# Reshaping a nanobody against a Streptomyces PTS sugar transporter

The target was a Streptomyces PTS sugar transporter, possibly a single domain of it. The site combined helical surfaces with neighbouring loops, presenting both hydrophobic and acidic side chains. Every structure and binding outcome described here was computed, not measured.

Target: MPDPEENAPDIDGIIKGLGGPENVQDSSTHNHDLLVVVRDVSLVDEGALKAAGAAKVSRHSETSSFKIAIGPDVDAVVWAIES

Starting nanobody, numbered sequentially: EVQLVESGGGLVQPGGSLRLSCAASGRTFSIAGMAWFRQAPGQEREFVAGITLRTGTTLYADSVRGRFTNSRDNSKNTLYLQMNSLRAEDTAVYYCAANELLGNSPGKYRRRKLYWGQGTLVTVSS

Predicted complex (target, then binder):
Amino acid sequence: MPDPEENAPDIDGIIKGLGGPENVQDSSTHNHDLLVVVRDVSLVDEGALKAAGAAKVSRHSETSSFKIAIGPDVDAVVWAIES
Amino acid sequence: EVQLVESGGGLVQPGGSLRLSCAASGRTFSIAGMAWFRQAPGQEREFVAGITLRTGTTLYADSVRGRFTNSRDNSKNTLYLQMNSLRAEDTAVYYCAANELLGNSPGKYRRRKLYWGQGTLVTVSS
């Protein structure tokens, strides 16, 4: 039987890959995607985000906005950021 | 170390109600958020409801909004999930989770550690 943590995103890893909770200016969700605006784009580590469970990381043009494919537990990431 | 213990699961008919409890013990003063997740057989675990302890903000999955209410007892480190208007698709093992902010560094970054309870089974069946 699956472990309750199987296929869950590494929430701490996602937050760290975004440069920490202080680097997140705004966060929301759409379907299974995390939508974030960051303060300092240079702190965003796309490799770390993928290692933590993001399937895809997309930056909107040259803005500080990112769309991160997380999956069905994406609200848990917002919960953890806002905590 | 933080320990989480769920209770309140059981068998209920559609349209019925249950209240789940999650008692946190151990090093609880550093918990920043608590939440409920669930996992049905053959399905991925999904977020149900969460609360941030600093602001009291509550977050709900769309599938439960309006039917489930997350709350906590400030004096007891206990998270509750009131589940009303239950449906067959709510059948799952429900897990309590907590995120702990580690360290007390003067800097802004604090590492998060996620704790899980053992789960409590909710079965909704006629």

At the start, all three CDRs and several framework residues met the target. Each design was compared with the parent, meaning the best design up to that point.

## A35L, R111S and L114I

This variant, modelled with the target, was seemingly a much weaker binder. Binder Ala35 and Leu114 had rested against target Trp79, while Arg111 grazed target Asp12. No reliable pose emerged, so crowding of the tryptophan was only a possible explanation.

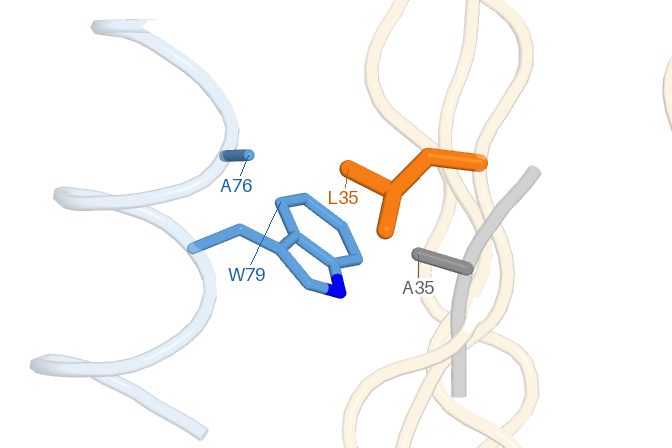
A35L beside target Ala76 and Trp79, with the old side chain gray, the new one orange and target residues blue. These views use one predicted model apiece and draw its polar contacts as dashes; only those that persist from model to model count as bonds in the text.

## M34V, G50V and Y109F

What these replacements produced was far weaker predicted binding, without a dependable pose. Met34 had hydrogen-bonded to target Trp79 through its backbone, Gly50 had brushed that residue, and Tyr109 had lain against target Gly20 and Pro21. Valine at 50 may have demanded room that glycine left free.

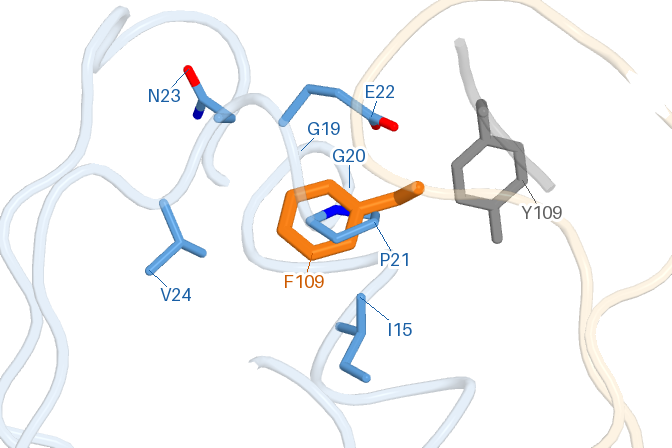
Y109F overlaid on the parent's pose, near target Ile15, Gly20 and Pro21.

## A35I, G50R and L114A

With these in place, the binder fell far below the parent in prediction and could not be placed confidently. All three positions had bordered target Trp79. Enlarging two while trimming the third probably spoiled the fit around its ring.

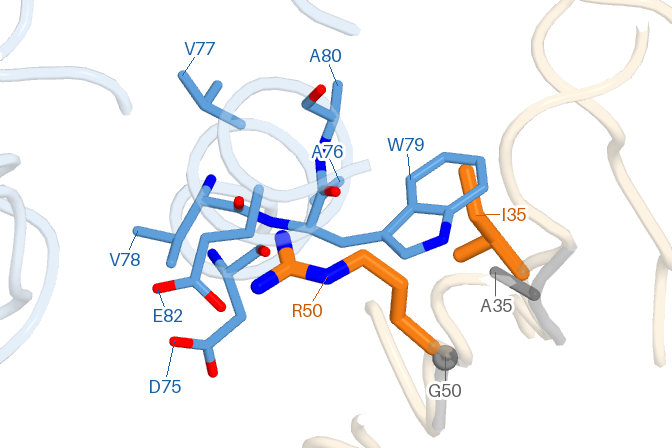
G50R and A35I overlaid on the parent's pose, near target Ala76, Trp79 and Ala80.

## G50I, K108R and Y109R

The modelled variant appeared to be a weaker binder, with an uncertain pose. Lys108 had only skimmed target Glu22, and arginine preserved its charge. Bulk beside target Trp79, or losing the tyrosine ring against target Pro21, seemed likelier causes.

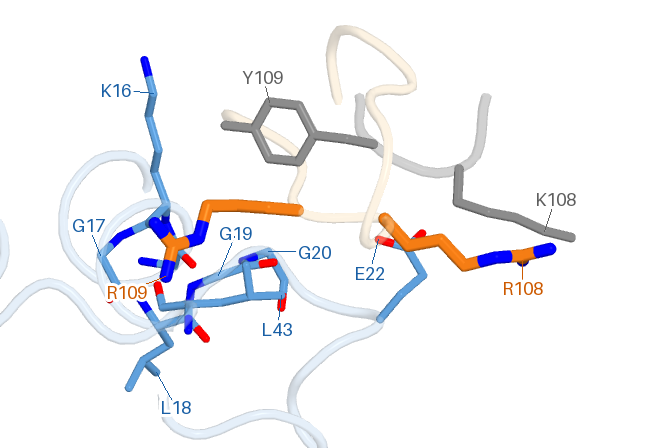
Y109R and K108R overlaid on the parent's pose, near target Ile15, Gly20 and Glu22.

## A35I, A98W and Y109I

These replacements gave much weaker predicted binding and no trustworthy pose. Both alanines had adjoined target Trp79, Ala98 only lightly, and larger side chains may not have fitted. Tyr109 also gave up the ring that had met target Gly20 and Pro21.

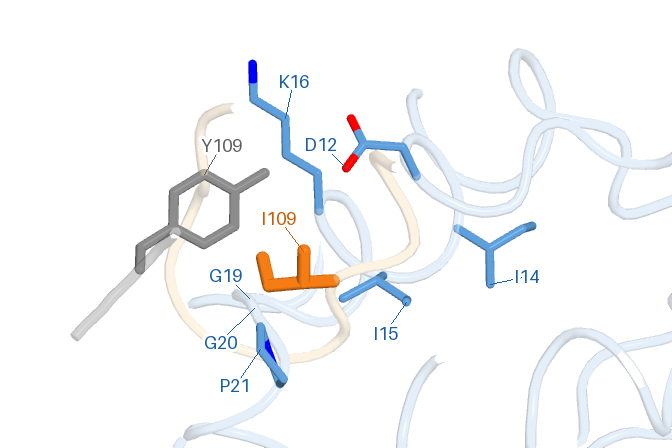
Y109I overlaid on the parent's pose, near target Ile15, Gly20 and Pro21.

## A35L, I51L and N99S

Carrying these, the binder was predicted to underperform the parent badly. Ala35 and Asn99 had pressed against target Trp79, and Ile51 had bonded to it through the backbone. The pose was unresolved, though enlarging Ala35 was a recurring suspect.

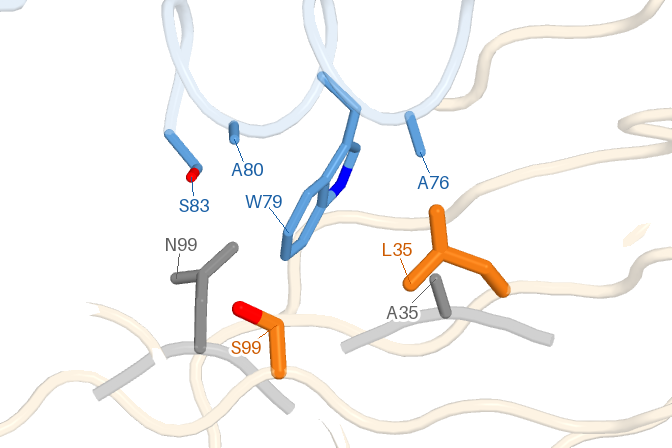
N99S and A35L near target Ala76, Trp79 and Ala80.

## G33E and L114Y

In the model, this variant was seemingly a far weaker binder, lacking a reliable pose. Gly33 had grazed target Trp79 and Ser83. A carboxylate there, or a bulky phenol replacing Leu114 against the tryptophan, could have been hard to accommodate.

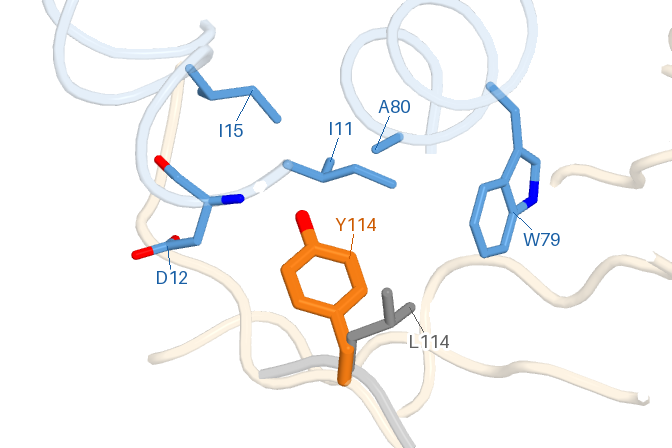
L114Y overlaid on the parent's pose, near target Ile11, Trp79 and Ala80.

## G50D and I51Y

What this pair produced was weaker computed binding, with no convincing pose. Aspartate put a charge where glycine had brushed target Trp79, perhaps at a cost in desolvation. Whether Tyr51 kept the backbone bond to that tryptophan was unknown.

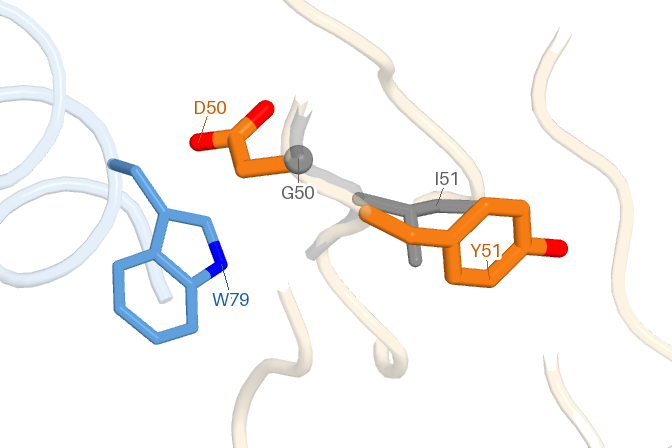
G50D and I51Y overlaid on the parent's pose, beside target Trp79.

## G33T, K108Q and R112N

With these in place, the binder trailed the parent by a wide predicted margin, and its pose was uncertain. Arg112 had reached target Ile15, Pro21 and the Ala80 backbone, a span asparagine probably could not cover. Gly33 and Lys108 had made only glancing contacts.

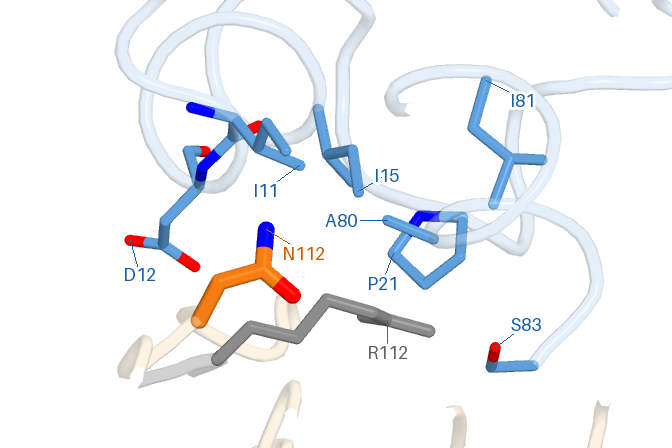
R112N overlaid on the parent's pose, near target Asp12, Ile15, Pro21 and Ala80.

## I51W, N99L and K113E

The modelled variant was seemingly a stronger binder and became the parent. Leu99 kept the contact Asn99 had made with target Trp79 and added Ala80, plausibly because a nonpolar side chain suited that patch. Trp51 retained the backbone bond to Trp79, and position 113 still made no steady contact.

Elsewhere, binder Arg45 gained a salt bridge with target Asp73 and Arg54 met target Glu82, while Met34 lost its backbone bond. No single replacement could be credited.

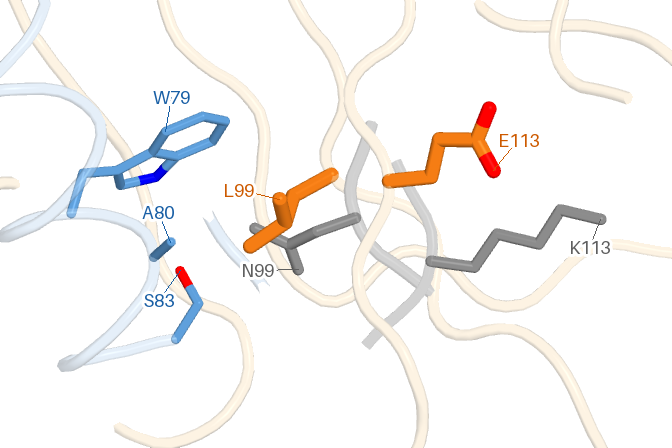
N99L and K113E, with target Trp79, Ala80 and Ser83.

## T52I, L59F and R112P

These replacements yielded weaker predicted binding. Ile52 added target Trp79 to its contacts, whereas Phe59 left it for Asp75, and binder Arg54 lost target Glu82. Pro112 touched target Ile11 and Asp12 but, having no hydrogen-bond donor, forfeited the arginine's bonds to Asp12, Ala80 and Ser83, which may have been the main cost.

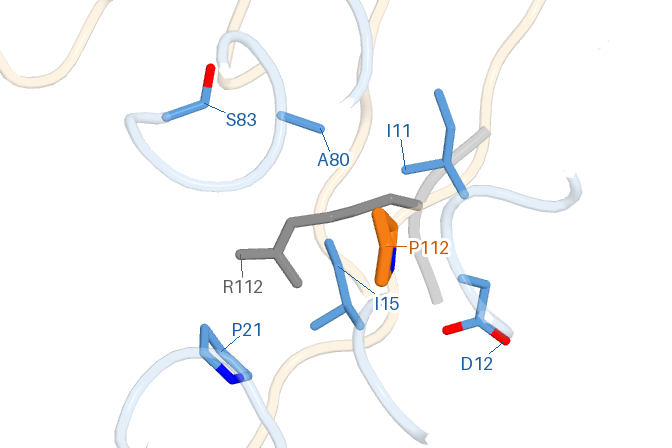
R112P near target Ile11, Asp12, Ala80 and Ser83.

## T52V and R110K

With this pair, the binder outperformed the parent in prediction and replaced it. The contacts did not explain why. Val52 only brushed target Glu82 and Ser83, where threonine had packed, Lys110 grazed target Asp12 as arginine had, and binder Arg54 lost its contact with Glu82.

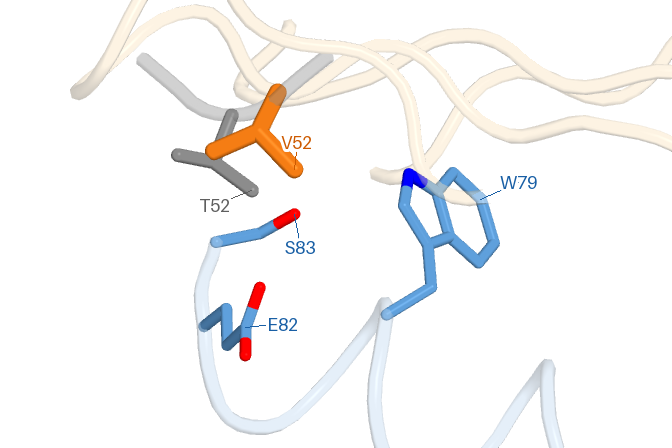
T52V beside target Trp79, Glu82 and Ser83.

## A32M and R111D

This variant was modelled as a much weaker binder, despite a new salt bridge from Asp111 to target Lys16. Met32 lost the alanine's light touch on target Ser83, and binder Arg112 stopped packing against target Asp12. Placing an acid near Asp12 may have offset the bridge.

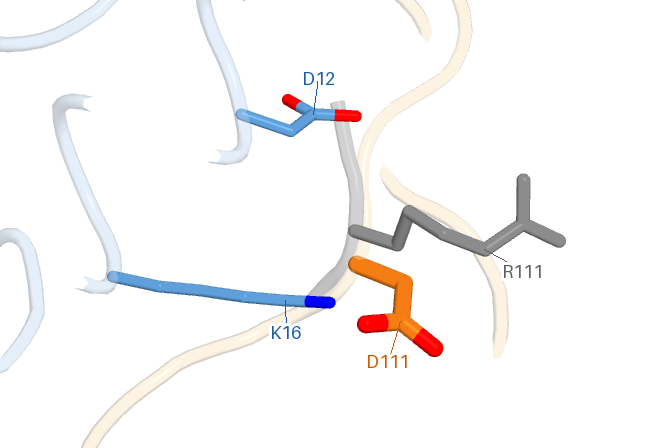
R111D with target Asp12 and Lys16.

## G33R, A35V and L99I

What these produced was far weaker predicted binding and no credible pose. All three positions had adjoined target Trp79. Arginine and valine added bulk, while isoleucine's branch near the backbone may have disturbed the fit Leu99 had with Trp79 and Ala80.

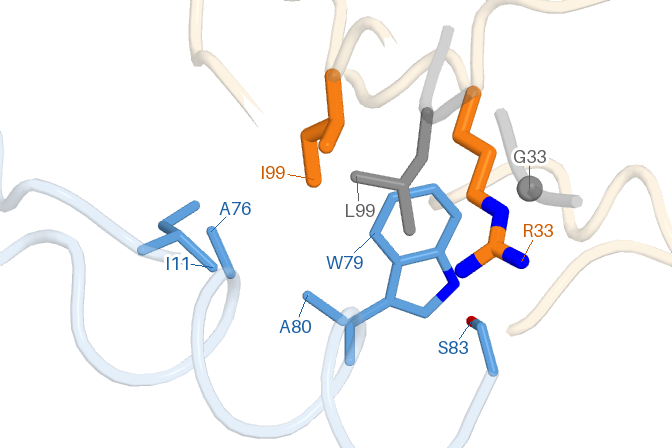
L99I and G33R near target Trp79, Ala80 and Ser83.

## G33Y and L99I

With these two, the binder was predicted to fall well short of the parent, again without a secure pose. Ala35 was intact this time, so either a ring at 33, near target Trp79 and Ser83, or the reshaped side chain at 99, or both, had sufficed.

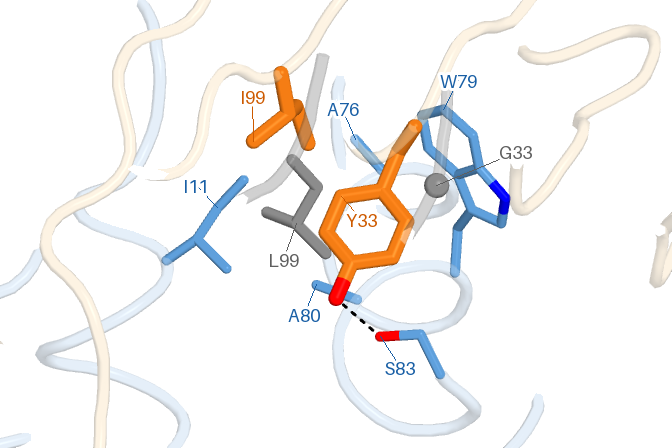
L99I and G33Y near target Trp79, Ala80 and Ser83.

## G33S and R112K

The modelled variant looked a far weaker binder, although Ser33 packed against target Trp79 and hydrogen-bonded to Ser83. Lys112 kept the bond to the target's Ala80 backbone but lost Asp12 and Pro21, and binder Leu59 lost target Asp75. Those losses may have outweighed the gains.

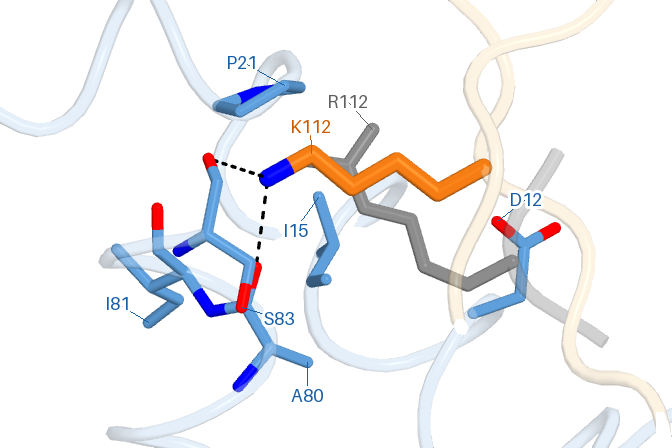
R112K near target Asp12, Pro21 and Ala80.

## K108G, Y109K and R112Y

These replacements brought tighter predicted binding and were carried forward. Tyr112 gave up the arginine's contact with target Pro21 and its bond to Ala80, but kept the backbone bond to Asp12 and lay against Ile11, Asp12, Ile15 and Ala80. An aromatic ring plausibly suited this largely nonpolar patch.

Lys109 abandoned the tyrosine's contacts with target Asp12, Ile15, Lys16 and Pro21, and position 108 remained uninvolved. Meanwhile, binder Arg45 bonded to the target's Asn7 backbone, and Trp116 reached target Pro4 and Ala8. The gain belonged to the combination.

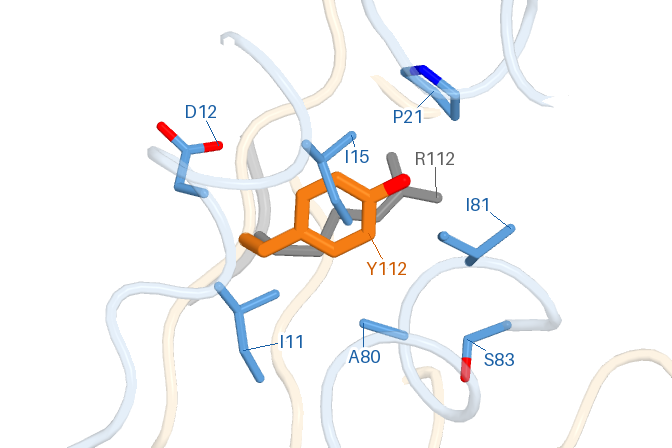
R112Y among target Ile11, Asp12, Ile15 and Ala80.

## G50I, L99M and Y112W

With these in place, the binder greatly underperformed the parent in prediction and adopted a different pose. Ile50 met target Ala76, Trp79 and Ala80, Met99 kept Trp79 but lost Ala80, and Trp112 left the Ile11 and Ile15 patch for Asp75 and Val78. Added bulk may have made the earlier arrangement untenable.

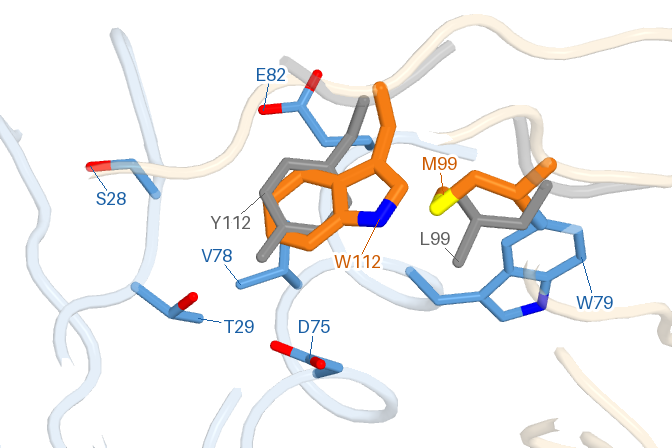
Y112W and L99M, with the parent overlaid on the variant's pose, near target Asp75, Val78 and Trp79.

## A32M, G103P and N104S

The modelled variant was seemingly a much weaker binder. Met32 packed against target Ser83, which alanine had only grazed, while binder Trp116 lost target Ala8. Positions 103 and 104 had no steady contact before or after. The contacts explained little, though proline might have altered the shape of CDR3.

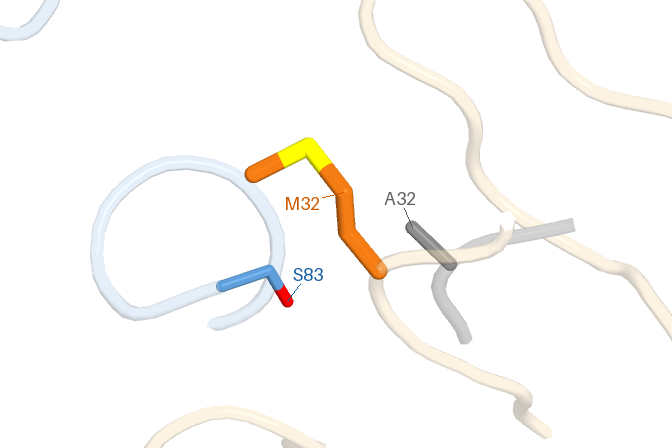
A32M beside target Ser83.

## What the target wants from a binder

The best design carried I51W, T52V, N99L, K108G, Y109K, R110K, R112Y and K113E. It was predicted to bind far better than the start, with moderate confidence in its interface.

Final sequence: EVQLVESGGGLVQPGGSLRLSCAASGRTFSIAGMAWFRQAPGQEREFVAGWVLRTGTTLYADSVRGRFTNSRDNSKNTLYLQMNSLRAEDTAVYYCAALELLGNSPGGKKRYELYWGQGTLVTVSS

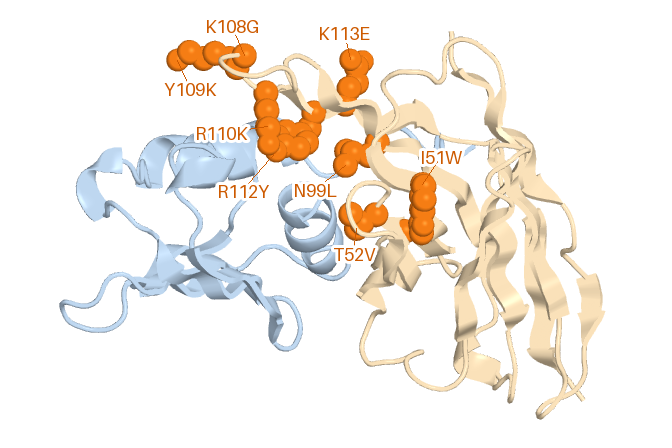
The whole final complex, target pale blue and binder pale orange, with side chains differing from the start as orange spheres.

The predictions favored a snug, nonpolar surround for target Trp79, formed by binder Ala35, Phe47, Leu59, Leu99 and Leu114, with a backbone hydrogen bond from Trp51. They also favored tyrosine at 112, covering target Ile11, Ile15 and Ala80 while bonding to Asp12 through its backbone.

At the edges, binder Arg54 paired with target Glu82, which Val52 also touched, and Lys110 met target Pro21. The framework contributed too: aromatic Phe37 and Phe47 lay against target Asp73 and Ala76, while Arg45, Tyr95 and Trp116 held the loop around target Pro4.

The predictions disfavored every design that enlarged binder Gly33, Ala35 or Gly50, replaced Leu114, or put methionine at 32 or anything but arginine or tyrosine at 112. Since replacements always came in groups, these were patterns rather than isolated effects. Overall, the models favored leaving room for target Trp79 and covering the nonpolar patch beside it.